The target is a DUF930 domain-containing protein from Ancylobacter.

Target sequence: MIRATRMLSEQALDSPRSRGLRRSLATLAGDERMAQLCDLEAMEQVQAWNASFQPDRLVDYALSDTRMEGDTLVAHGGAFRSRRQWYEISFRCELDPSQRKVIGFAFHVGEAIPRDEWAIDNLAASR

Starting nanobody, numbered sequentially along its chain: QVQLQESGGGLVQAGGSLRLSCAASGNLSSLIRMGWYRQAPGKERELVAGILRDGRTGYADSVKGRFTISRDNAKNTVYLQMNSLKPEDTAVYYCAVKIIVDDENFGKETYWGQGTQVTVSS

Structure prediction before any mutation:
């Protein structure tokens, strides 16, 4: 388990590649905003932790439901895609009370998910 | 901490059907998923079918359309209905459950049954 010492999602939101996410976040409230912010933080933290990963998708409920603990989103069965391969990820994402920014993040990157398990985990094989 | 008992294996002719059952006991409050794996002699164990806590299911390509996984939540029992069986389905079939064992550190464990033999004759 890795505890992030610096949150990365605010700076990532300023990038041109995040334009769509910024517009979505402006119209979202509650759990939807929290989930999207946490998923962005997760992908940025994975890339910062190990530069061989280039996450381009994350499904926070792929292997099991997420749950809320106050302002903290817990994902025990998430998956992220990097270089056309899916990997397990678990994370705890703490948001400030307004759910506008991530203020705490911890994660664990698991094994590559075998291709024959992608259908169970609602993971797309395609681009 | 979790115990699994498979049943329903046996010998069947090609084209036949079998239904496997797996009863799970112990602390299942943190269950992630249940599934069926199989291992033929000289081969690696492979996933056959899985069912998540929320009811979503998935299948290996080799069994899609022939096998169906289902669960009785009240009995913590998972079933594998195997239809149109082929000799290549011959294997020991294992029930498995994946559980969260350390919520703070994202610790997970997989528990395995002892296996049940399925033999499909031509």
């Amino acid at each position: 388990m890795i505890r992030a010492t610096r949150m990365l999602s605010e700076q990532a939101l300023d990038s041109p590649r995040s334009r769509g996410l910024r517009r979505s976040l402006a119209t979202l409230a509650g759990d939807e905003r929290m989930a999207q912010l946490c998923d962005l933080e997760a992908m940025e933290q994975v890339q910062a932790w190990n530069a061989s990963f280039q996450p381009d998708r994350l499904v926070d409920y792929a292997l099991s439901d997420t749950r809320m603990e106050g302002d903290t989103l817990v994902a025990h069965g998430g998956a992220f895609r990097s270089r056309r391969q899916w990997y397990e990820i678990s994370f705890r994402c703490e948001l400030d009370p307004s759910q506008r920014k991530v203020i705490g993040f911890a994660f664990h990157v698991g094994e590559a998910i075998p291709r024959d398990e992608w259908a169970i985990d609602n993971l797309a094989a395609s681009r | 901490q979790v115990q699994l008992q498979e049943s329903g294996g046996g010998l069947v002719q090609a084209g036949g059907s079998l239904r496997l059952s797996c009863a799970a006991s112990g602390n299942l409050s943190s269950l992630i998923r249940m599934g069926w794996y199989r291992q033929a002699p000289g081969k690696e164990r492979e996933l056959v079918a899985g069912i998540l806590r929320d009811g979503r299911t998935g299948y290996a390509d080799s069994v899609k359309g022939r096998f169906t996984i289902s669960r009785d939540n009240a009995k913590n029992t998972v079933y594998l209905q195997m239809n149109s069986l082929k000799p290549e389905d011959t294997a020991v079939y294992y029930c498995a459950v994946k559980i969260i064992v350390d919520d703070e550190n994202f610790g997970k464990e997989t528990y395995w049954g002892q296996g049940t033999q399925v033999t499909v004759s031509s």

Every structure and outcome here reflects a prediction model's view of the interface, not a laboratory measurement.

Q: Suppose G58N is present. Is the nanobody predicted to become a poorer binder?

A: No, about as good as before. In CDR2, Gly58 only grazes target Ile120, whereas Asn58 rests against it. Meanwhile, binder Arg33 loses its salt bridges to target Glu117 and Asp121, and binder Leu47 leaves Ile120, so gain and losses may cancel. The starting design remains the template, the best so far and the base for the next round.

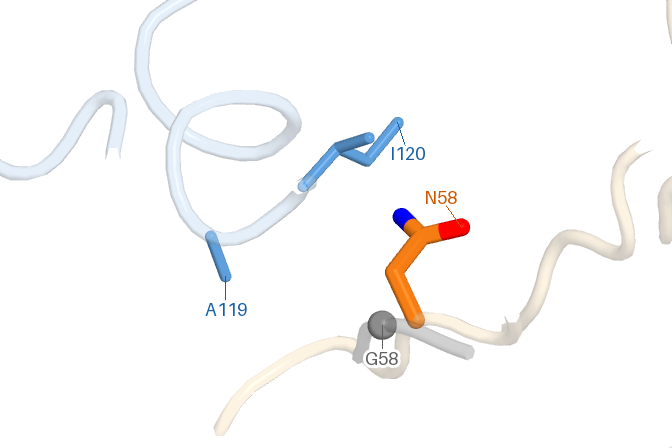
G58N beside target Ala119 and Ile120, with the old side chain gray, the new one orange and target residues blue. Dashes in these pictures mark polar contacts in a single prediction; the text follows the consensus of the predictions, so the two can differ.

Q: Does D54N/K98Y disrupt the predicted association with the target?

A: No, it promotes association. Asn54 in CDR2 hydrogen-bonds to target Asp65, where Asp54 brings two negative charges together. In CDR3, Tyr98 trades lysine's salt bridge with target Glu88 for a hydrogen bond to it and packing against both Glu88 and Leu63. Less repulsion, more buried surface or both could be responsible. This design becomes the template.

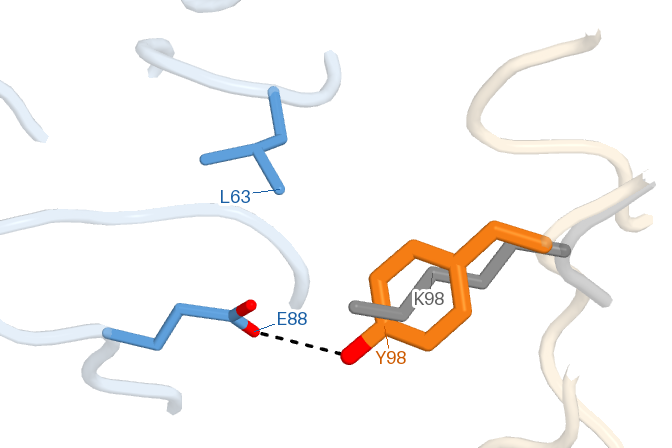
K98Y with target Leu63 and Glu88.

Q: What does G50D/G58I/K108R do to the modelled strength of the complex?

A: It weakens it greatly, leaving no reliable binding pose. In the template, both glycines lie lightly against target Ile120, and Lys108 hydrogen-bonds to target Ser90 and the His76 backbone. Larger side chains may crowd either site, but the blame cannot be divided. The template stays.

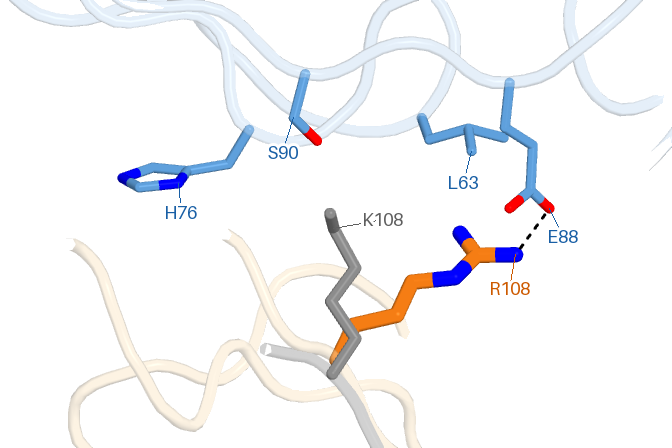
K108R with target Leu63, His76, Glu88 and Ser90.

Q: How does Y98T/F106L change the binder's predicted engagement?

A: It weakens engagement. Thr98 loses tyrosine's contacts with target Leu63 and Glu88. Leu106 in CDR3 keeps much of phenylalanine's site but no longer reaches target His76 or His108. New contacts from binder Glu104 and Asn105 apparently cannot make up for the two missing rings, and neither change is kept.

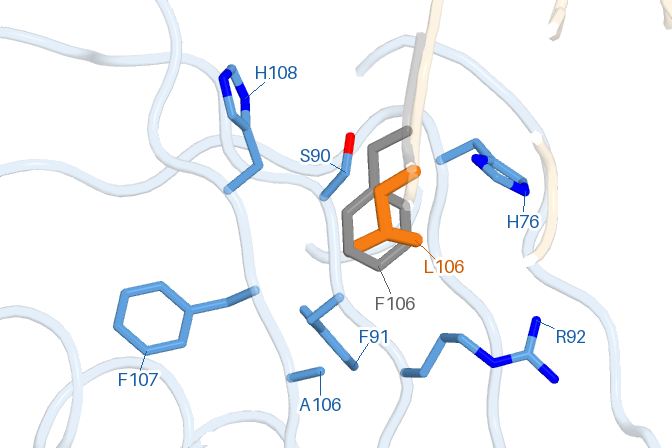
F106L among target His76, Phe91, Phe107, His108 and their neighbors.

Q: Is the G50S/G58L variant expected to hurt the binder's grip?

A: Yes, severely, and the binder can no longer be placed with confidence. Both template glycines skim the target helix that carries Ile120, which suggests limited room for side chains. The template keeps them.

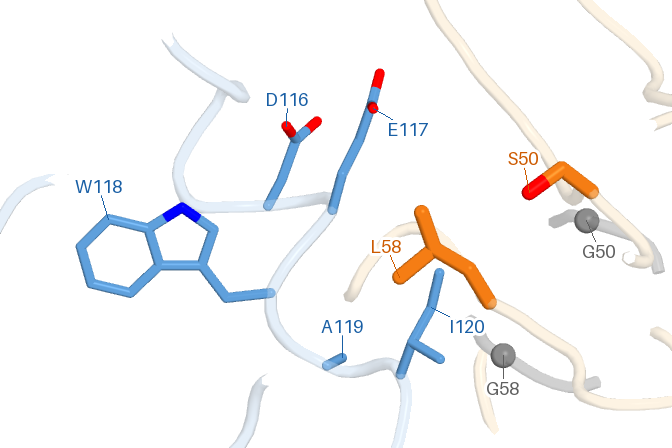
G50S/G58L beside target residues Asp116 through Ile120.

Q: Does N54T/E104D tighten or loosen the computed grip?

A: It loosens it sharply. Binder Thr54 touches target Asp65 without asparagine's hydrogen bond, while binder Asp104 forms a salt bridge with target Arg92 in place of Glu104's backbone hydrogen bond. The lost bonds may matter, though the contacts hardly explain so large a drop. Both changes are discarded.

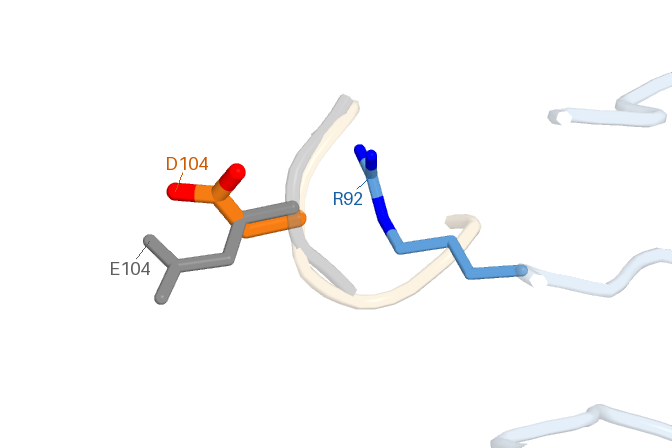
E104D with target Arg92.

Q: Suppose R56K/F106L is present. Is this predicted to be a poorer binder?

A: Yes, a far poorer one, with no dependable pose. Template Arg56 only brushes target Tyr61 and Asn122, whereas Phe106 nestles among target Met1, His76, Ser90, Phe91, Arg92, Phe107 and His108. Losing the ring is a plausible cause, but the earlier F106L variant still docks, so R56K may contribute. The template stands.

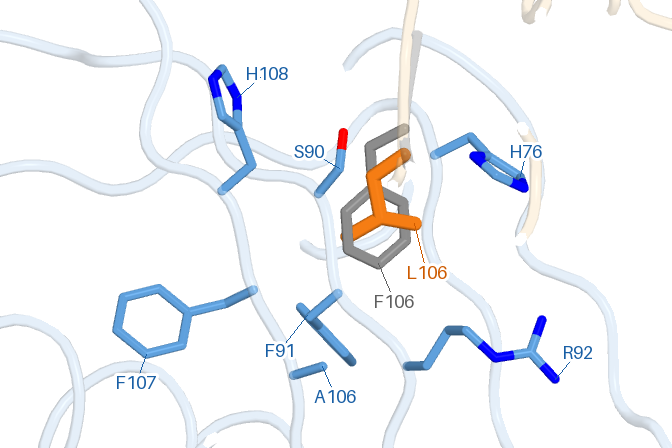
F106L with target residues including Ser90, Phe91, Arg92 and Phe107.

Q: Does G58L/D103S disrupt the modelled association?

A: Yes, so badly that no credible complex emerges. Template Asp103 in CDR3 forms salt bridges with target Arg67 and Arg92 and a hydrogen bond with His76. Serine cannot supply that charge, and leucine at binder position 58 adds bulk near the target helix. Either could be costly, and neither is kept.

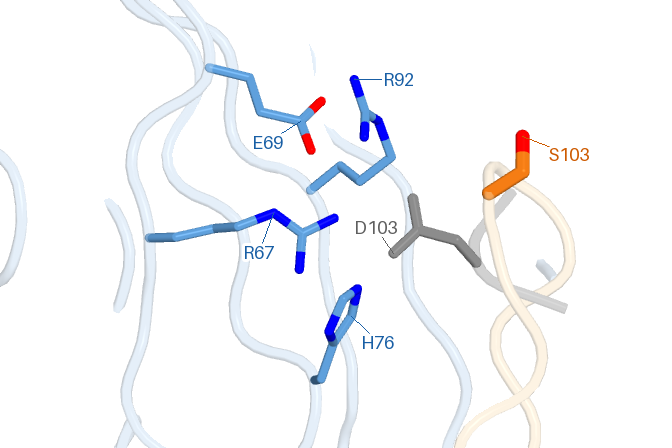
D103S with target Arg67, Glu69, His76 and Arg92.

Q: What does G58I/I100V/F106L do to the predicted strength of the complex?

A: It weakens it drastically, and the pose becomes uncertain. Binder Ile100 and Phe106 both lean on target His76 in the template, and both shrink here while position 58 grows. This round cannot separate the three effects, and the template is unchanged.

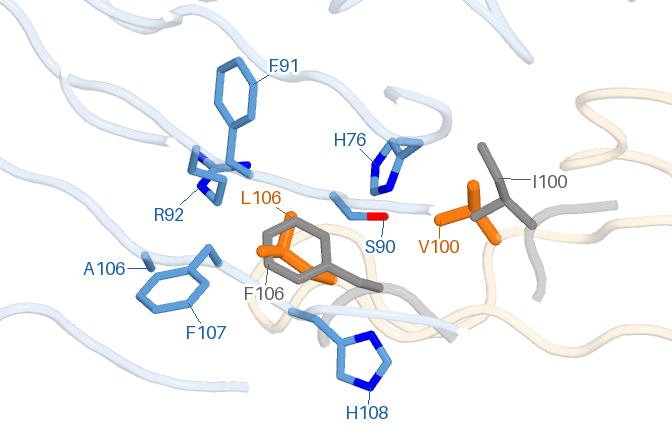
I100V/F106L near target His76, Ser90, Phe91 and Phe107.

Q: How does I100W/D102L change the computed engagement?

A: It weakens engagement greatly, with no trustworthy pose to inspect. Template Asp102 has no lasting target contact, while Ile100 sits against target His76. Tryptophan may be too large there, although replacing the loop's aspartate with a greasy residue could also hurt. The pair is dropped.

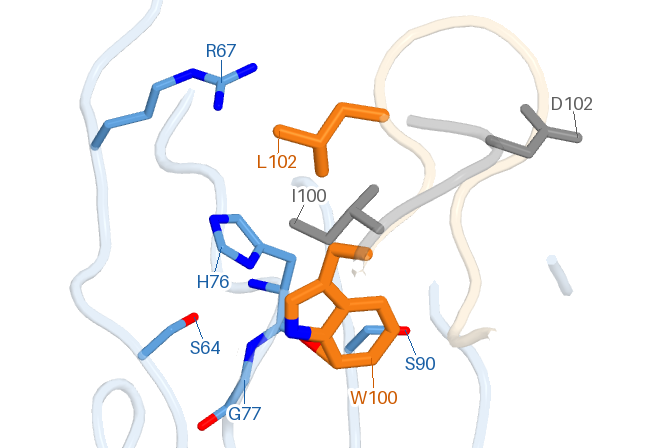
I100W/D102L with target Ser64, Arg67, His76, Gly77 and Ser90.

Q: Is the D103E variant expected to hurt the binder's grip?

A: No, it is predicted to improve it. Binder Glu103 keeps the salt bridge to target Arg67 and the backbone hydrogen bond to Arg92, but gives up the Arg92 salt bridge. It lies against target His76 instead of hydrogen-bonding to it and, in this model, avoids the like charge of Glu69. Binder Arg33 also gains contact with target Ile120. The longer side chain may place its charge more comfortably, and D103E joins the template.

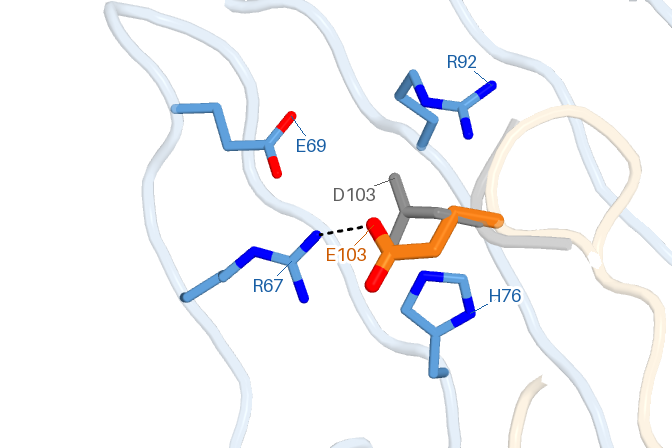
D103E with target Arg67, Glu69, His76 and Arg92.

Q: Does S30G/L52N/R56N tighten or loosen the predicted grip?

A: It tightens it. Binder Asn52 exchanges leucine's packing against target Leu63 and Ile120 for a hydrogen bond to the Ile120 backbone. Asn56 loses arginine's hydrogen bond to target Asn122, and position 30 in CDR1 makes no steady contact either way. Binder Tyr98 slips off Leu63, but Arg53 gains hydrogen bonds to the backbone of target Tyr61, Ala62 and Leu63. CDR2 may therefore seat better, though no single change can be credited. All three enter the template.

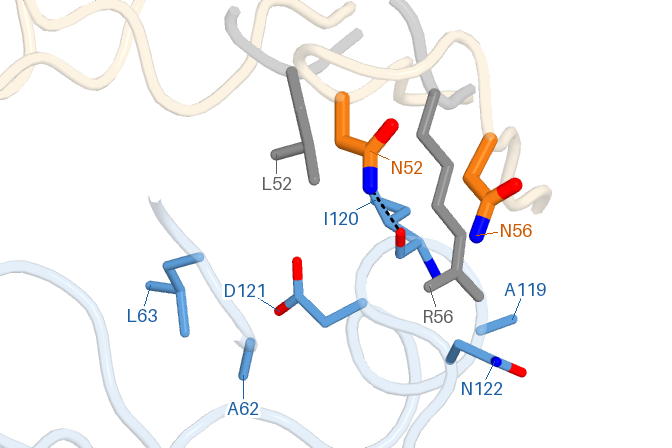
L52N/R56N with target Ala62, Leu63 and Ala119 through Asn122.

Q: Suppose I100L is present. Is this predicted to be a poorer binder?

A: Yes, a much poorer one. Leu100 touches target His76 just as isoleucine does. However, binder Glu103 and Glu104 lose their backbone hydrogen bonds to target Arg92, and Tyr98 stops packing against target Glu88. Moving the side chain's branch point may shift CDR3, at a cost that new hydrogen bonds from binder Asn56 and Glu103 do not repay. The template stays.

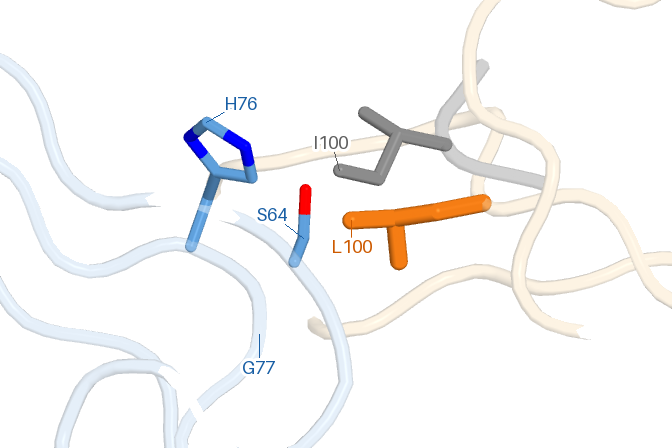
I100L with target Ser64, His76 and Gly77.

Q: Does I32L/T57E/G58M disrupt the computed association?

A: Yes, severely. Binder Met58 lies across target Asp116, Ala119 and Ile120, making more contact than glycine. Glu57 loses threonine's faint touch on that helix, and Leu32 in CDR1 only grazes target Leu63, where isoleucine packs. Binder Tyr98 regains Leu63, but Arg53 loses its bonds to the target backbone. Methionine may be wedging CDR2 out of place. None of these changes is adopted in this round.

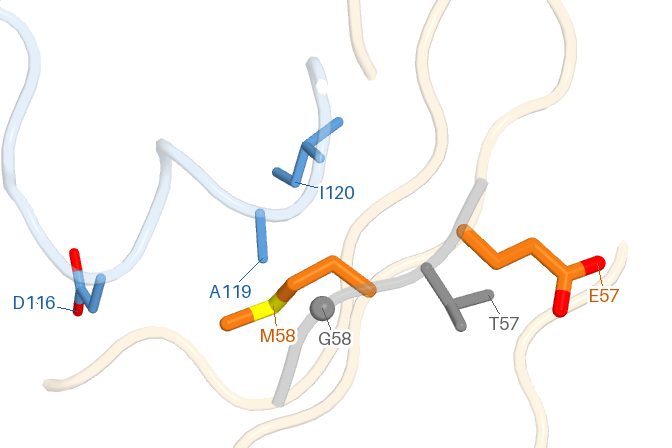
T57E/G58M with target Asp116, Ala119 and Ile120.

Q: What does T57A do to the modelled strength of the complex?

A: Nothing notable. Binder Thr57 just brushes target Ala119 and Ile120, and alanine brushes only Ala119, so this side chain seems to contribute little. Binder Arg33 loses its salt bridge to target Asp121, while binder Asn52 and Asn56 gain hydrogen bonds to the same helix. The template retains Thr57.

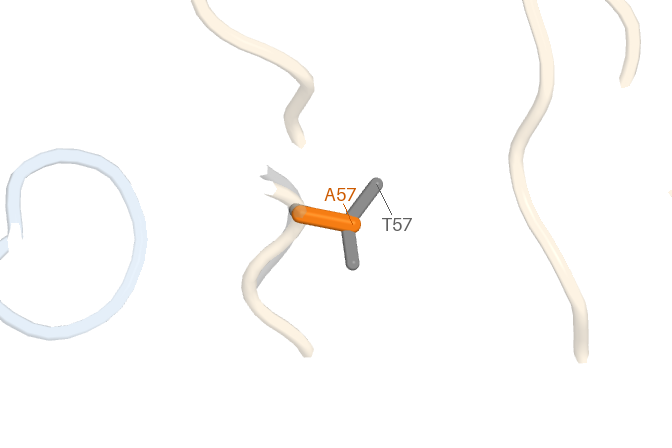
T57A, with no target residue close enough to be drawn.

Q: How does R53M/E103Y/F106V change the predicted engagement?

A: It weakens engagement drastically, and no convincing pose remains. The binder gives up Arg53, which bonds to the target backbone and pairs with target Asp65, as well as Glu103, the partner of target Arg67. Phe106's broadly packed ring also goes. Disturbing three likely anchors may be too much, and the template stands.

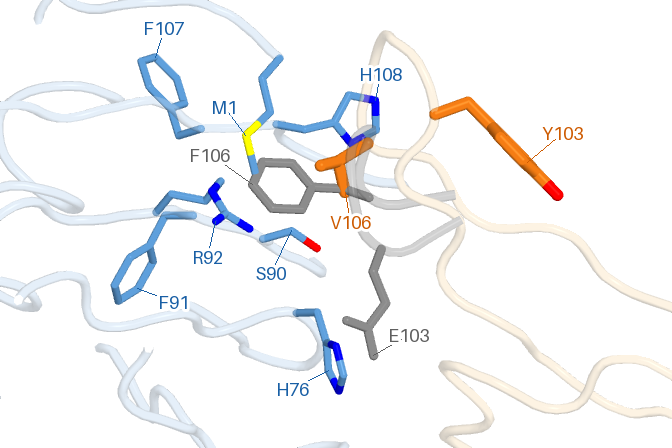
E103Y/F106V with target residues including Met1, His76, Arg92 and Phe107.

Q: Is the I32L/I100V variant expected to hurt the binder's grip?

A: No, it is predicted to improve it. Binder Val100 keeps isoleucine's contact with target His76, while Leu32 trades packing against target Leu63 for light touches on Leu63, Ser64, His76 and Gly77. Binder Arg53 loses its earlier bonds to the target backbone, but Asn52 now meets Leu63 and hydrogen-bonds to target Asp121 and the Ala62 backbone, perhaps a better arrangement. Both changes also occur in earlier losing combinations, so a poor group does not condemn each member. The pair joins the template.

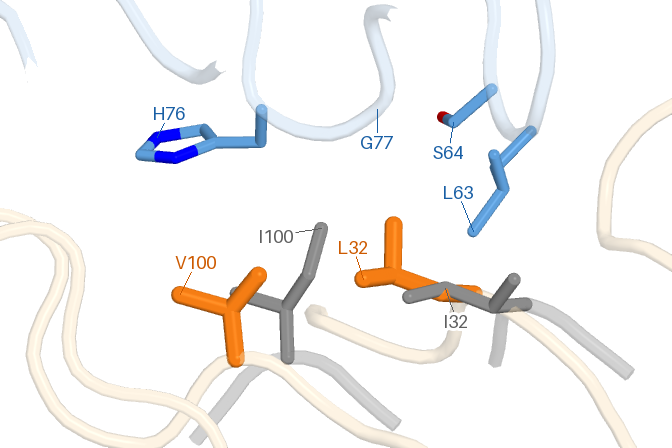
I32L/I100V with target Leu63, Ser64, His76 and Gly77.

Q: Does G50S tighten or loosen the modelled grip?

A: It loosens it greatly. Binder Ser50 presses on target Ile120, which glycine only skims. Binder Asn52 and Asn56 gain packing there too, but Arg33 and framework Leu47 lose theirs, and framework Tyr37 loses its hydrogen bond to target Glu117. Even a small side chain seems to unseat the target helix, so Gly50 stays.

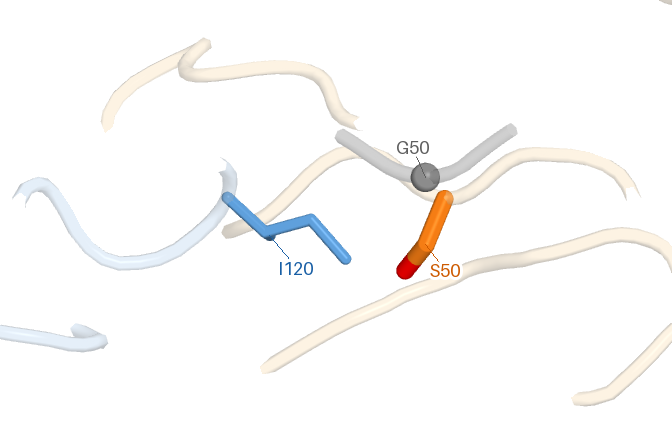
G50S with target Ile120.

The best design overall carries S30G/I32L/L52N/D54N/R56N/K98Y/I100V/D103E. It is predicted to bind far better than the starting nanobody, with a confidently modelled interface.

Final sequence: QVQLQESGGGLVQAGGSLRLSCAASGNLSGLLRMGWYRQAPGKERELVAGINRNGNTGYADSVKGRFTISRDNAKNTVYLQMNSLKPEDTAVYYCAVYIVVDEENFGKETYWGQGTQVTVSS

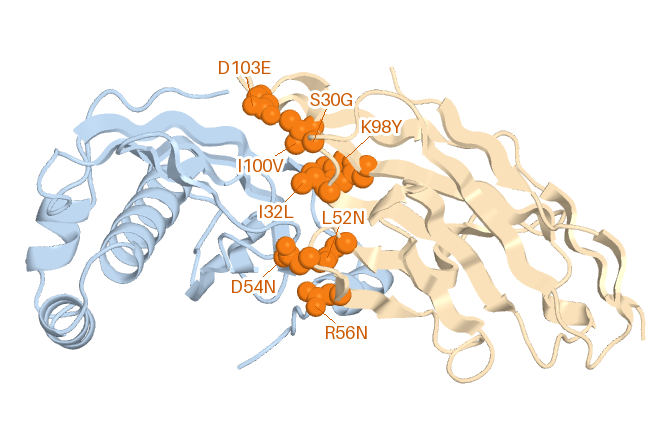
The final complex, with the target pale blue, the binder pale orange and side chains that differ from the start as orange spheres.

In CDR3, the predictions favor aromatic rings against the target's strands: Phe106 in the site around target Phe91 and Phe107, and Tyr98 against target Glu88 and nearby Leu63. At binder position 103, glutamate is preferred over aspartate as the partner of target Arg67. Position 100 appears to suit a compact, beta-branched residue, valine or isoleucine, against target His76. Binder Lys108 adds hydrogen bonds to target Ser90 and the His76 backbone.

In CDR2, they favor hydrogen-bonding residues: Asn52, Arg53 and Asn54 along the target loop from Tyr61 to Asp65, with a neutral amide at position 54 facing that aspartate. The target helix around Ile120 is held by binder Arg33, whose positive charge meets target Glu117 and Asp121, and by framework Tyr37 and Leu47. Binder Gly50 appears to leave it the room it needs.

The clearest changes for a designer to avoid, according to the predictions, are G50S and I100L, each very costly alone. Bulky hydrophobic residues at position 58 and smaller aliphatic ones at position 106 are also disfavored, though that evidence comes only from combined changes.